# Minibinder design against the aspartate carbamoyltransferase regulatory chain

Target, from a Xanthomonadales bacterium: MSQKYMKVERIEHGTVIDHILPSMAFDVLRVLGLSRDKTMSILVNSHSKKGGRKDILKFEGVELSAEEANLVALVSPKATINIIVGGKVVKKFNAEAPPVVRGILTCSNPNCISNQDEPITTEFRLGKDESHRYVCTYCERDIVDLAKRVSA

Starting minibinder, 68 residues: QLDIAEAIDKFFKQFDVSKESVKALKKIAKPVDYLQIIIDKDGEIIVIAKKKDGIPQFKLKLKDKSSN

Folding the sequences together gives this model.
Amino acid sequence: MSQKYMKVERIEHGTVIDHILPSMAFDVLRVLGLSRDKTMSILVNSHSKKGGRKDILKFEGVELSAEEANLVALVSPKATINIIVGGKVVKKFNAEAPPVVRGILTCSNPNCISNQDEPITTEFRLGKDESHRYVCTYCERDIVDLAKRVSA
Amino acid sequence: QLDIAEAIDKFFKQFDVSKESVKALKKIAKPVDYLQIIIDKDGEIIVIAKKKDGIPQFKLKLKDKSSN
């Protein structure tokens, strides 16, 4: 029996990010920029209880900060953050999309000044309207394919 | 109907793993329901193909060249 897989399947202390949009787990991982000195598990195309599919991320020994949890909402707004202590969920919440994002997105407008080899930190603001779209503060265009614009 | 092959491509873009490993995984993963990918603290990557009930079908051990 593989104790290693049983342990990662059910973590004692850490964070489980549930209800990630299908295929978005790796984009969430990239946005978080977490150190790889901790064990992590990625479930790709898992079943959702209400039907359909989801991705799940599990981090052993890591408790996400509120700021980190909010970055998850940048990529996957319906994700649920579960903090695990003693093998039990002690805190469960939905992350909120951050109002301003700096330095982790590349503008999708190739003519933007931020894409012209200038030392400019990118900045995006969450639109106040219906769609939770992010707008570049330099060129004032909506970012297209946000998950693809996440830089390392 | 999510394409597991697409998810595998995204995964291997993030990790420096050989194209042969990607091909082998895609061939093996076609009959499975979902994947579990475990990355341990030493950078070892284990891919487990699973049925709907979570029972492992097979596992594949990979090395991330960029983790060193």
């Amino acid at each position: 029996m593989s104790q290693k897989y049983m342990k990662v399947e059910r973590i004692e202390h850490g964070t489980v990010i549930d209800h990630i949009l299908p295929s978005m787990a790796f984009d969430v991982l990239r946005v978080l920029g977490l150190s790889r000195d901790k064990t992590m598990s990625i479930l790709v195309n898992s079943h959702s209880k209400k039907g359909g599919r989801k991705d799940i991320l599990k981090f052993e020994g890591v408790e996400l900060s509120a700021e980190e949890a909010n970055l998850v909402a940048l990529v996957s707004p319906k994700a649920t953050i579960n903090i695990i202590v003693g093998g039990k969920v002690v805190k469960k919440f939905n992350a909120e999309a951050p109002p301003v994002v700096r330095g982790i997105l590349t503008c999708s407008n190739p003519n933007c000044i931020s894409n012209q080899d200038e030392p400019i930190t990118t900045e995006f603001r969450l639109g106040k309207d219906e769609s939770h779209r992010y707008v570049c503060t330099y060129c004032e265009r909506d970012i297209v394919d946000l998950a693809k614009r996440v830089s390392a | 109907q999510l394409d597991i092959a697409e998810a595998i491509d995204k995964f291997f873009k993030q990790f420096d793993v050989s194209k042969e490993s990607v091909k082998a995984l895609k061939k093996i993963a076609k009959p499975v329901d979902y994947l579990q990918i475990i990355i341990d603290k030493d950078g070892e990557i284990i891919v487990i193909a699973k049925k709907k009930d979570g029972i492992p079908q097979f596992k594949l051990k990979l090395k991330d060249k960029s983790s060193n």

The binder's first strand pairs with the target strand around M40 to V44, while its first helix lies against target S23, F26 and D27. Target E9, R36, H47 and R53 offer polar contacts around the edges. All structures and binding changes here are computational predictions, not laboratory measurements.

## Trial 1: L35F, I37L

Both binder residues sit in the first strand. L35 makes a backbone hydrogen bond with target V44, and I37 makes one with I42 while touching F26. Predicted affinity is about unchanged, so neither replacement is kept. The backbone bonds persist and the new side chains reach target V44 and I42, suggesting some latitude in hydrophobic shape.

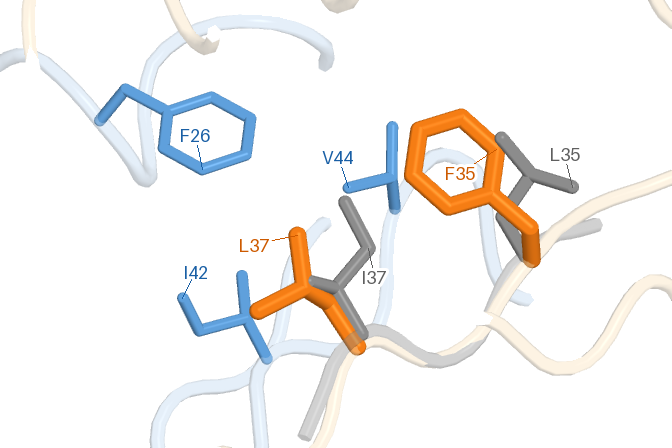
I37L and L35F beside target F26, I42 and V44, with old side chains gray, new ones orange and target residues blue. Throughout, dashed lines are the polar contacts of just the one model drawn; the text follows the consensus of the predictions, so the two can differ.

## Trial 2: A7E, L35F, I37K, K50L

Helix residue A7 grazes target F26 and V44, binder L35 and I37 pair with the target strand, and second-strand K50 forms a salt bridge with target E9. The variant scores far below the start, with no reliable placement. Burying charges at 7 and 37 is a likely cause.

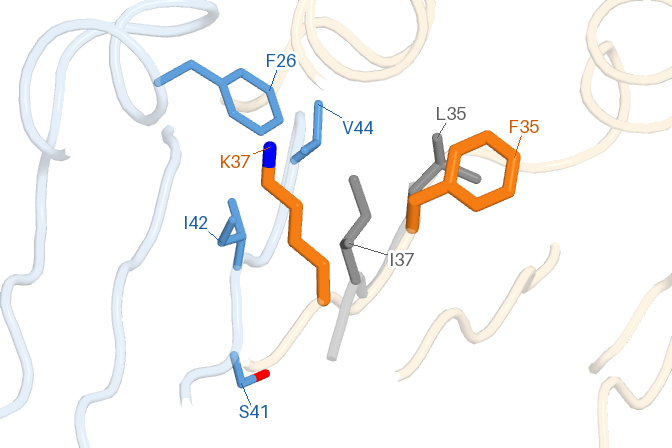
I37K and L35F overlaid on the earlier pose, with target F26, I42 and V44.

## Trial 3: Y34E, I46F

First-strand Y34 rests against target N45 and S46, while second-strand I46 has no lasting contact. The modelled interface improves, making this the best design so far. Binder E34 touches target S46 and hydrogen-bonds to H47. Since F46 makes no steady contact, the glutamate is the likelier contributor, though it is not tested alone.

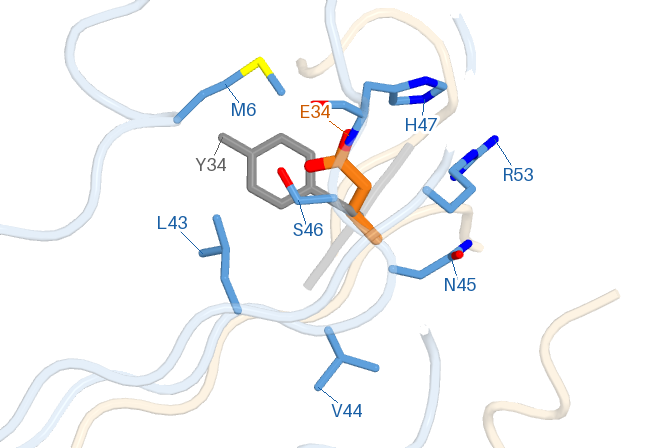
Y34E beside target N45, S46 and H47.

## Trial 4: E34K, K41W, I45F

Binder E34 bonds to target H47, loop residue K41 brushes target T39, and second-strand I45 touches target R36. The calculation strongly disfavors the variant and cannot place it confidently. Lysine at 34 may forfeit the histidine bond and repel target R53, although the added aromatics could also interfere.

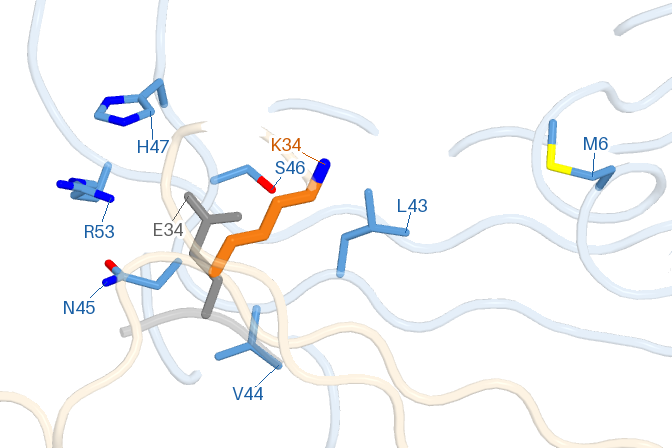
E34K near target S46, H47 and R53.

## Trial 5: Q14L, F15Y

At the end of the binder helix, Q14 touches target R30 and bonds to the backbone of L34. Binder F15 contacts target L29, R36 and M40. The result is roughly level with the best design so far, which stays. Leucine reaches target F26 and R30, but tyrosine retains only R36, so gains and losses may cancel.

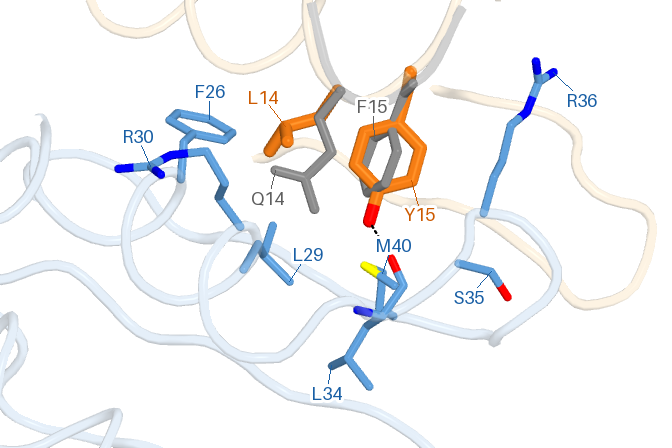
F15Y and Q14L among target F26, L29, R30 and R36.

## Trial 6: A7G, E34Y, D40S, I55M

Binder A7 lies against target F26, and E34 bonds to target H47. Binder D40 and I55 skim target T39 and Y5, respectively. Predicted affinity decreases. The binder shifts, tyrosine lacks the histidine bond, and glycine hardly reaches F26. Glycine may also weaken the helix.

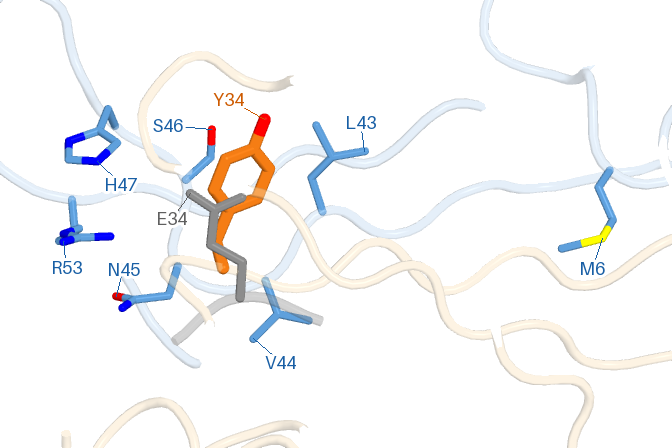
E34Y beside target N45, S46 and H47.

## Trial 7: D16N, D40T

Binder loop residue D16 lightly touches target R36, as first-strand D40 does target T39. The calculation shows no clear preference, and the pair is dropped. In a shifted pose, asparagine has no steady partner and threonine makes only glancing contacts, suggesting that both positions are peripheral.

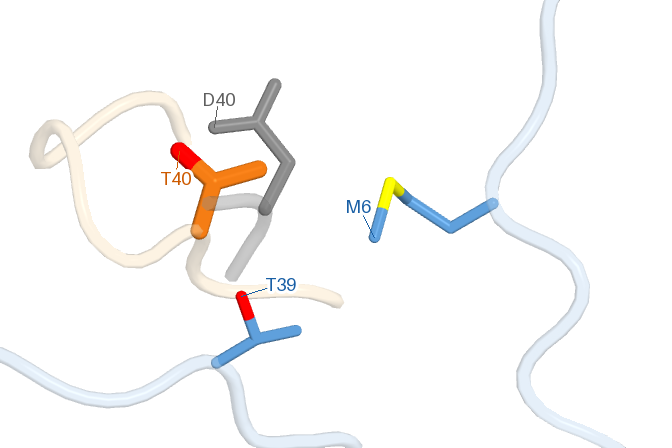
D40T with target M6 and T39.

## Trial 8: F11M, L35D

Helix residue F11 meets target F26, and binder L35 lies against target V44. These replacements are predicted to destabilize the complex severely, leaving no dependable pose. Aspartate is poorly suited to both a strand and a nonpolar neighbor, and losing the aromatic ring may add to the cost.

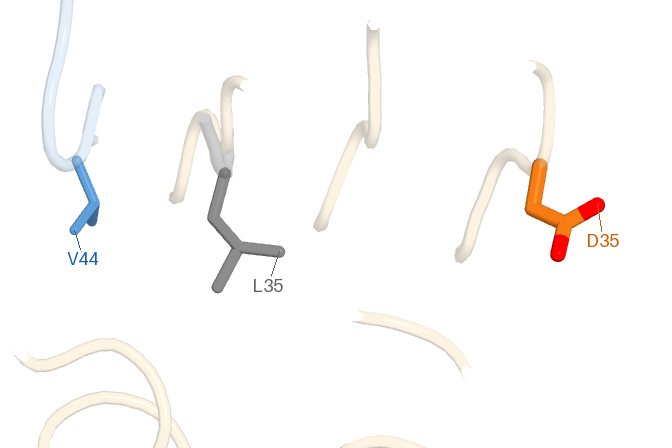
L35D overlaid on the earlier pose, beside target V44.

## Trial 9: K10Y, E34D

Helix residue K10 touches target F26 and forms a salt bridge with D27, while binder E34 bonds to target H47. The modelled interface deteriorates. The pose shifts, and tyrosine trades the salt bridge for a hydrogen bond to target R30. Aspartate keeps the charge at 34 but appears too short to hold H47.

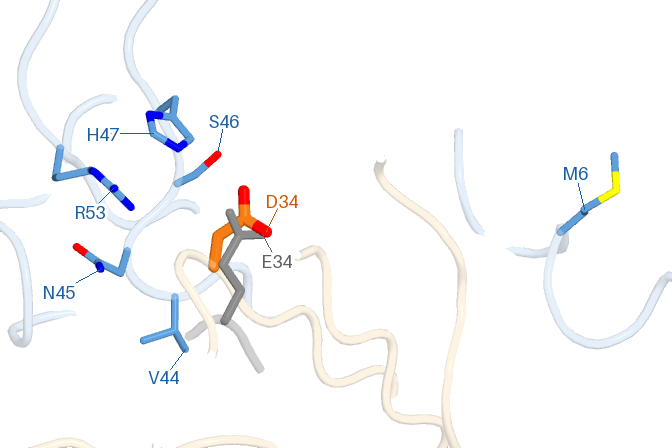
E34D near target S46, H47 and R53.

## Trial 10: L2R, A5K, G54K, D64A

In the binder helix, L2 touches target N45 and A5 has no steady partner. In its loops, G54 grazes target Y5 and D64 pairs with target R36. Predicted affinity holds about steady, and nothing is carried forward. The pose shifts and none of the new residues keeps a target contact, so the old contacts seem dispensable.

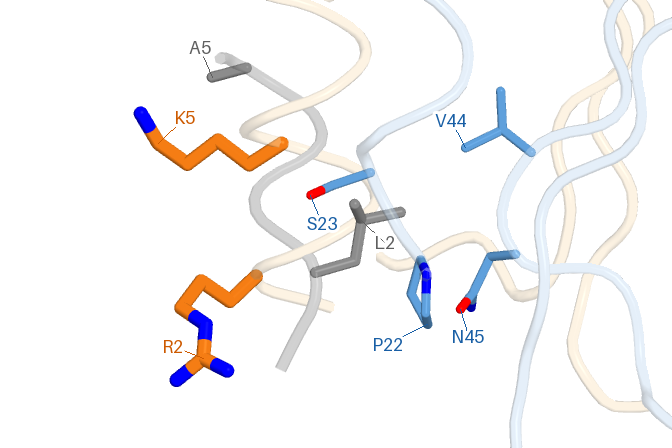
L2R and A5K near target P22, S23 and N45.

## Trial 11: L2P, Q14L, I45V, I48K

Binder L2, Q14 and I45 touch target N45, R30 and R36, respectively, while second-strand I48 has no stable contact. The calculation favors this set, which becomes the best design so far. Binder K48 forms a salt bridge with target E9 and touches M6, and L14 settles against target L29 and R30. Binder P2 and V45 lose contact, and in the shifted pose E6 bonds to target S23. The new charge pair plausibly helps, but no replacement is isolated.

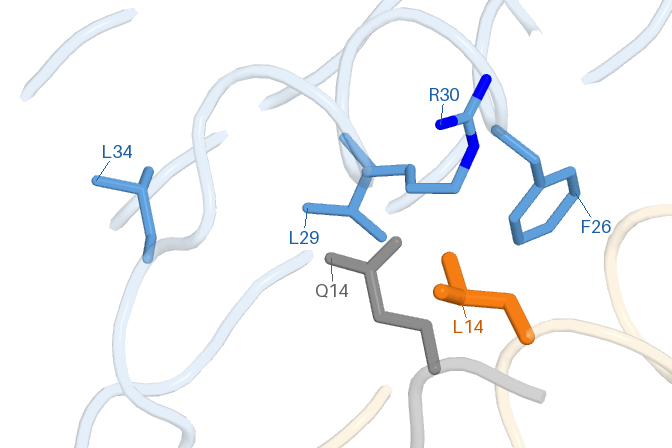
Q14L beside target F26, L29 and R30.

## Trial 12: D33V, Q36R, K41Y, S66D

In the binder's first strand, D33 bonds to target H47 and pairs with R53, while Q36 bonds to target S41. In its loops, K41 contacts target K38 and T39, and S66 is free. Predicted affinity drops. The pose shifts, valine loses the H47 and R53 interactions, and tyrosine only skims T39. Arginine sits near target K58, so poorer charge matching is a likely explanation.

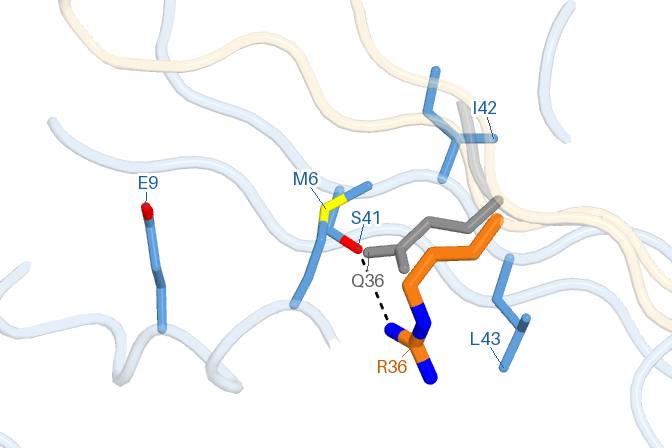
Q36R near target E9, S41 and L43.

## Trial 13: L14Y, D33E, E34D, D40S

Binder L14 rests on target L29 and R30, D33 and E34 both bond to target H47, and D40 makes only light contacts. The variant scores below the best design so far. Tyrosine reaches more of the target, but the H47 bonds and the R53 salt bridge disappear. The acidic pair apparently depends on length as well as charge.

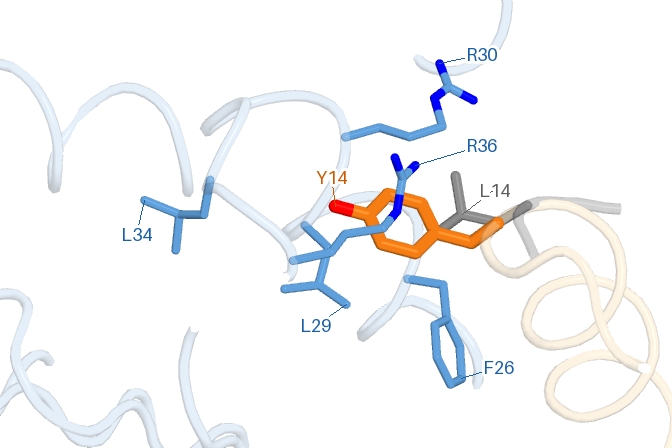
L14Y among target F26, L29, R30 and R36.

## Trial 14: A7W, D33R

Binder A7 nestles against target F26 and V44, and D33 engages target H47 and R53. The modelled interface deteriorates sharply. Tryptophan touches target S23 and V44 but loses F26, probably for lack of room. Arginine replaces the salt bridge with a like charge beside R53, which should repel it.

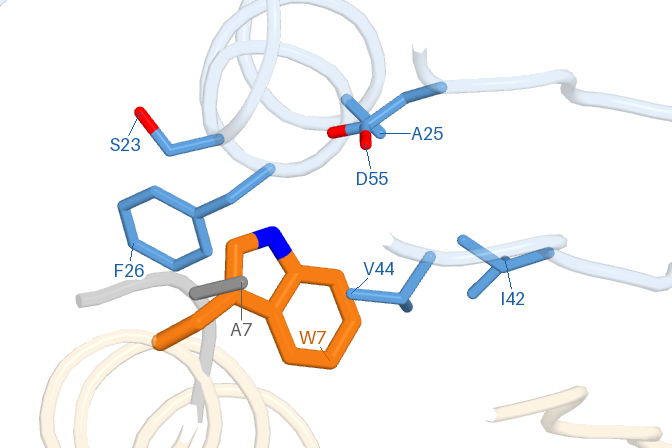
A7W beside target S23, F26 and V44.

## Trial 15: D3A, F11L, I37Y, K48L

Helix residue D3 touches target P22, binder F11 and I37 meet target F26, and K48 pairs with target E9. Predicted affinity decreases greatly. Every new side chain still finds a contact, but leucine at 48 exchanges the salt bridge for contact with target Y5. That loss and a tyrosine hydroxyl among target F26, I42 and V44 may contribute, though the contacts do not fully explain so large a drop.

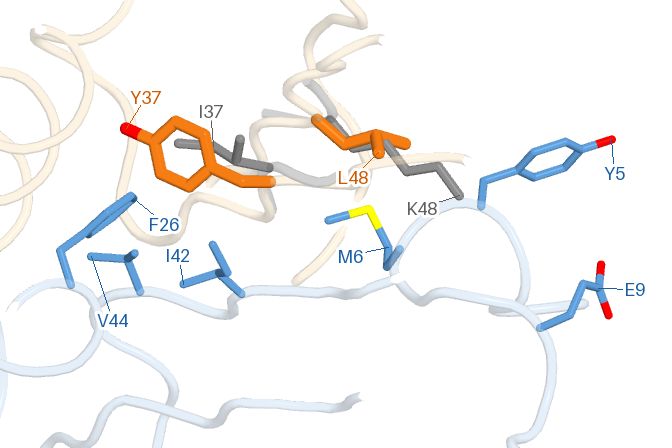
I37Y and K48L with target Y5, E9, F26, I42 and V44.

## Trial 16: E6D, F11D, L14V

Along the binder helix, E6 bonds to target S23, F11 touches target F26, and L14 covers target L29 and R30. The set is heavily disfavored by the calculation, and no trustworthy pose emerges. Aspartate beside F26 is a likely liability, and all the new residues form helices less readily.

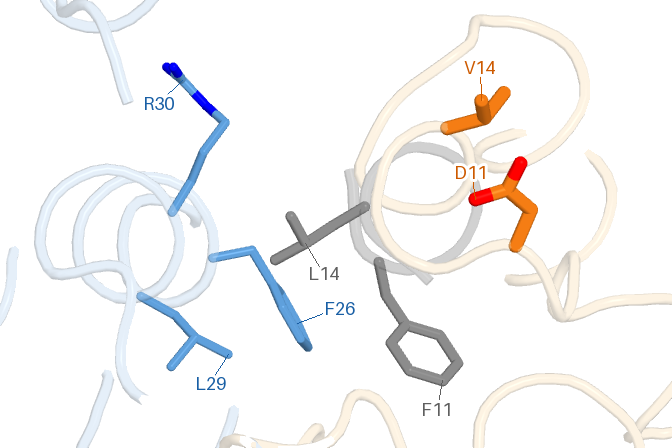
L14V and F11D overlaid on the earlier pose, with target F26, L29 and R30.

## Trial 17: D3Q, F11H, K50E

Binder D3 and F11 touch target P22 and F26, and K50 bonds to the backbone of target K4. The changes are predicted to destabilize the complex. Glutamine only brushes target N45, and glutamate loses contact. Histidine still meets F26, but its polar ring probably suits that patch less well.

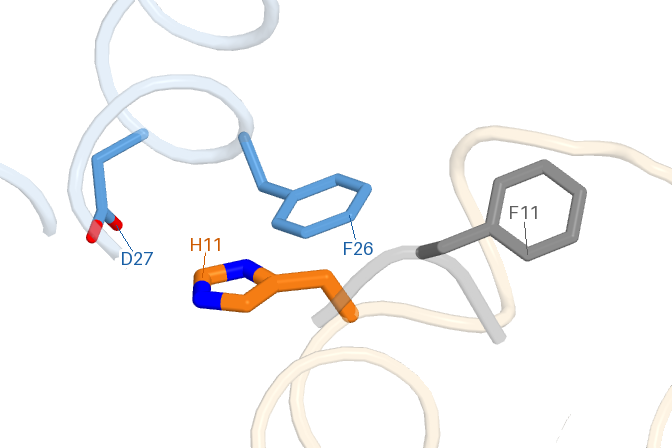
F11H beside target F26 and D27.

## Trial 18: D3N, K50R

Binder D3 again starts against target P22, and K50 at the backbone of target K4. The variant scores about level with the best design so far and is set aside. Asparagine adds a hydrogen bond to target N45, while arginine swaps the backbone bond for contact with target M6. These effects may be small or offsetting.

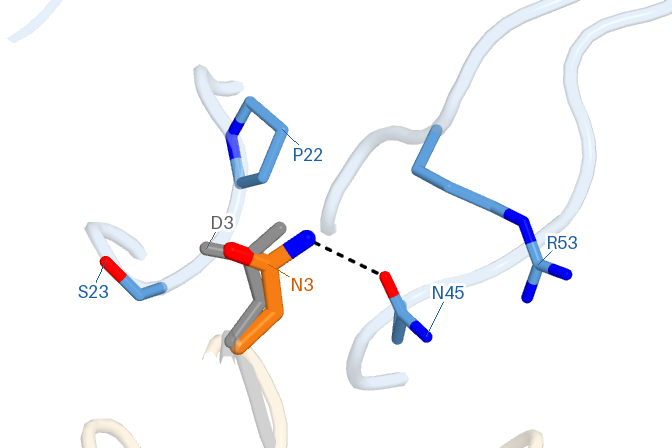
D3N near target P22, S23 and N45.

## Trial 19: D3N, K13E, V32A

Binder D3 touches target P22, while helix residue K13 and loop residue V32 have no regular partners. Predicted affinity increases, and the replacements are kept. Binder E13 forms salt bridges with target R30 and K148, N3 bonds to target N45, and A32 stays out of contact. Because D3N brought no net gain alongside K50R, the charge reversal at 13 is the likeliest contributor, though it is not isolated.

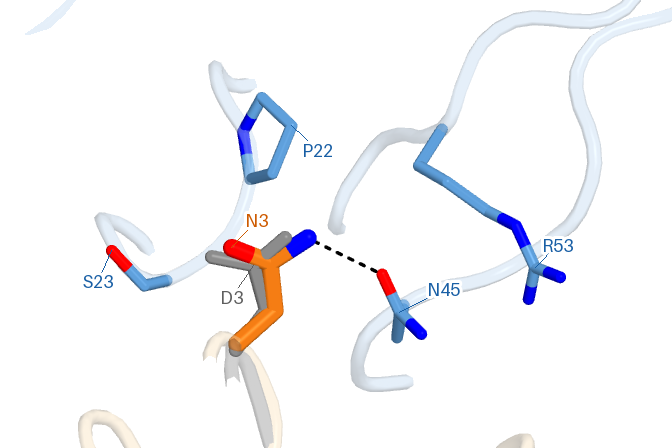
D3N with target P22, N45 and R53.

## The resulting design

Trial 19 gives the overall best design, which scores far above the start and has a confidently predicted interface. It carries L2P, D3N, K13E, Q14L, V32A, Y34E, I45V, I46F and I48K.

Final sequence: QPNIAEAIDKFFELFDVSKESVKALKKIAKPADELQIIIDKDGEVFVKAKKKDGIPQFKLKLKDKSSN

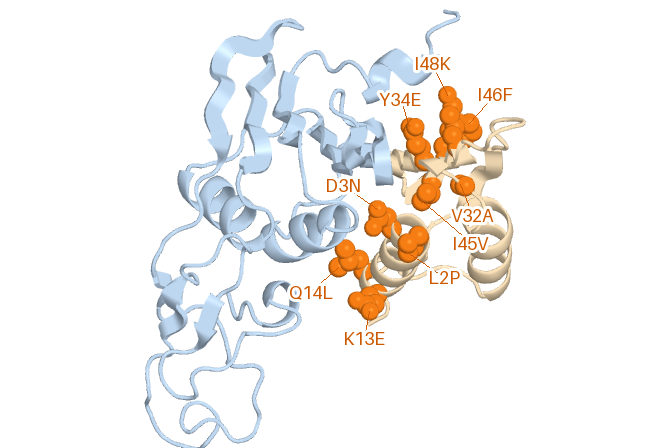
The final complex, with the target pale blue, the binder pale orange and side chains that differ from the start as orange spheres.

## What this target wants from a binder

The predictions favor a nonpolar center. Binder L35, I37 and I39 pair backbones with target V44, I42 and M40, while a small A7, an aromatic F11 and hydrophobic L14 and F15 surround target F26.

Around that center, they favor matched polar partners: binder K10 for target D27, E13 for target R30 and K148, D33 for target H47 and R53, and E34 for target H47. Binder K48 arrives in a favored set, but its bridge to target E9 is not among the final contacts.

Variants are disfavored when they carry charge at binder positions 7, 11, 35 or 37, glycine or tryptophan at 7, tyrosine at 37, any tested substitute for F11, or altered length or charge in the D33 and E34 pair. Because replacements come in groups, these preferences remain inferences.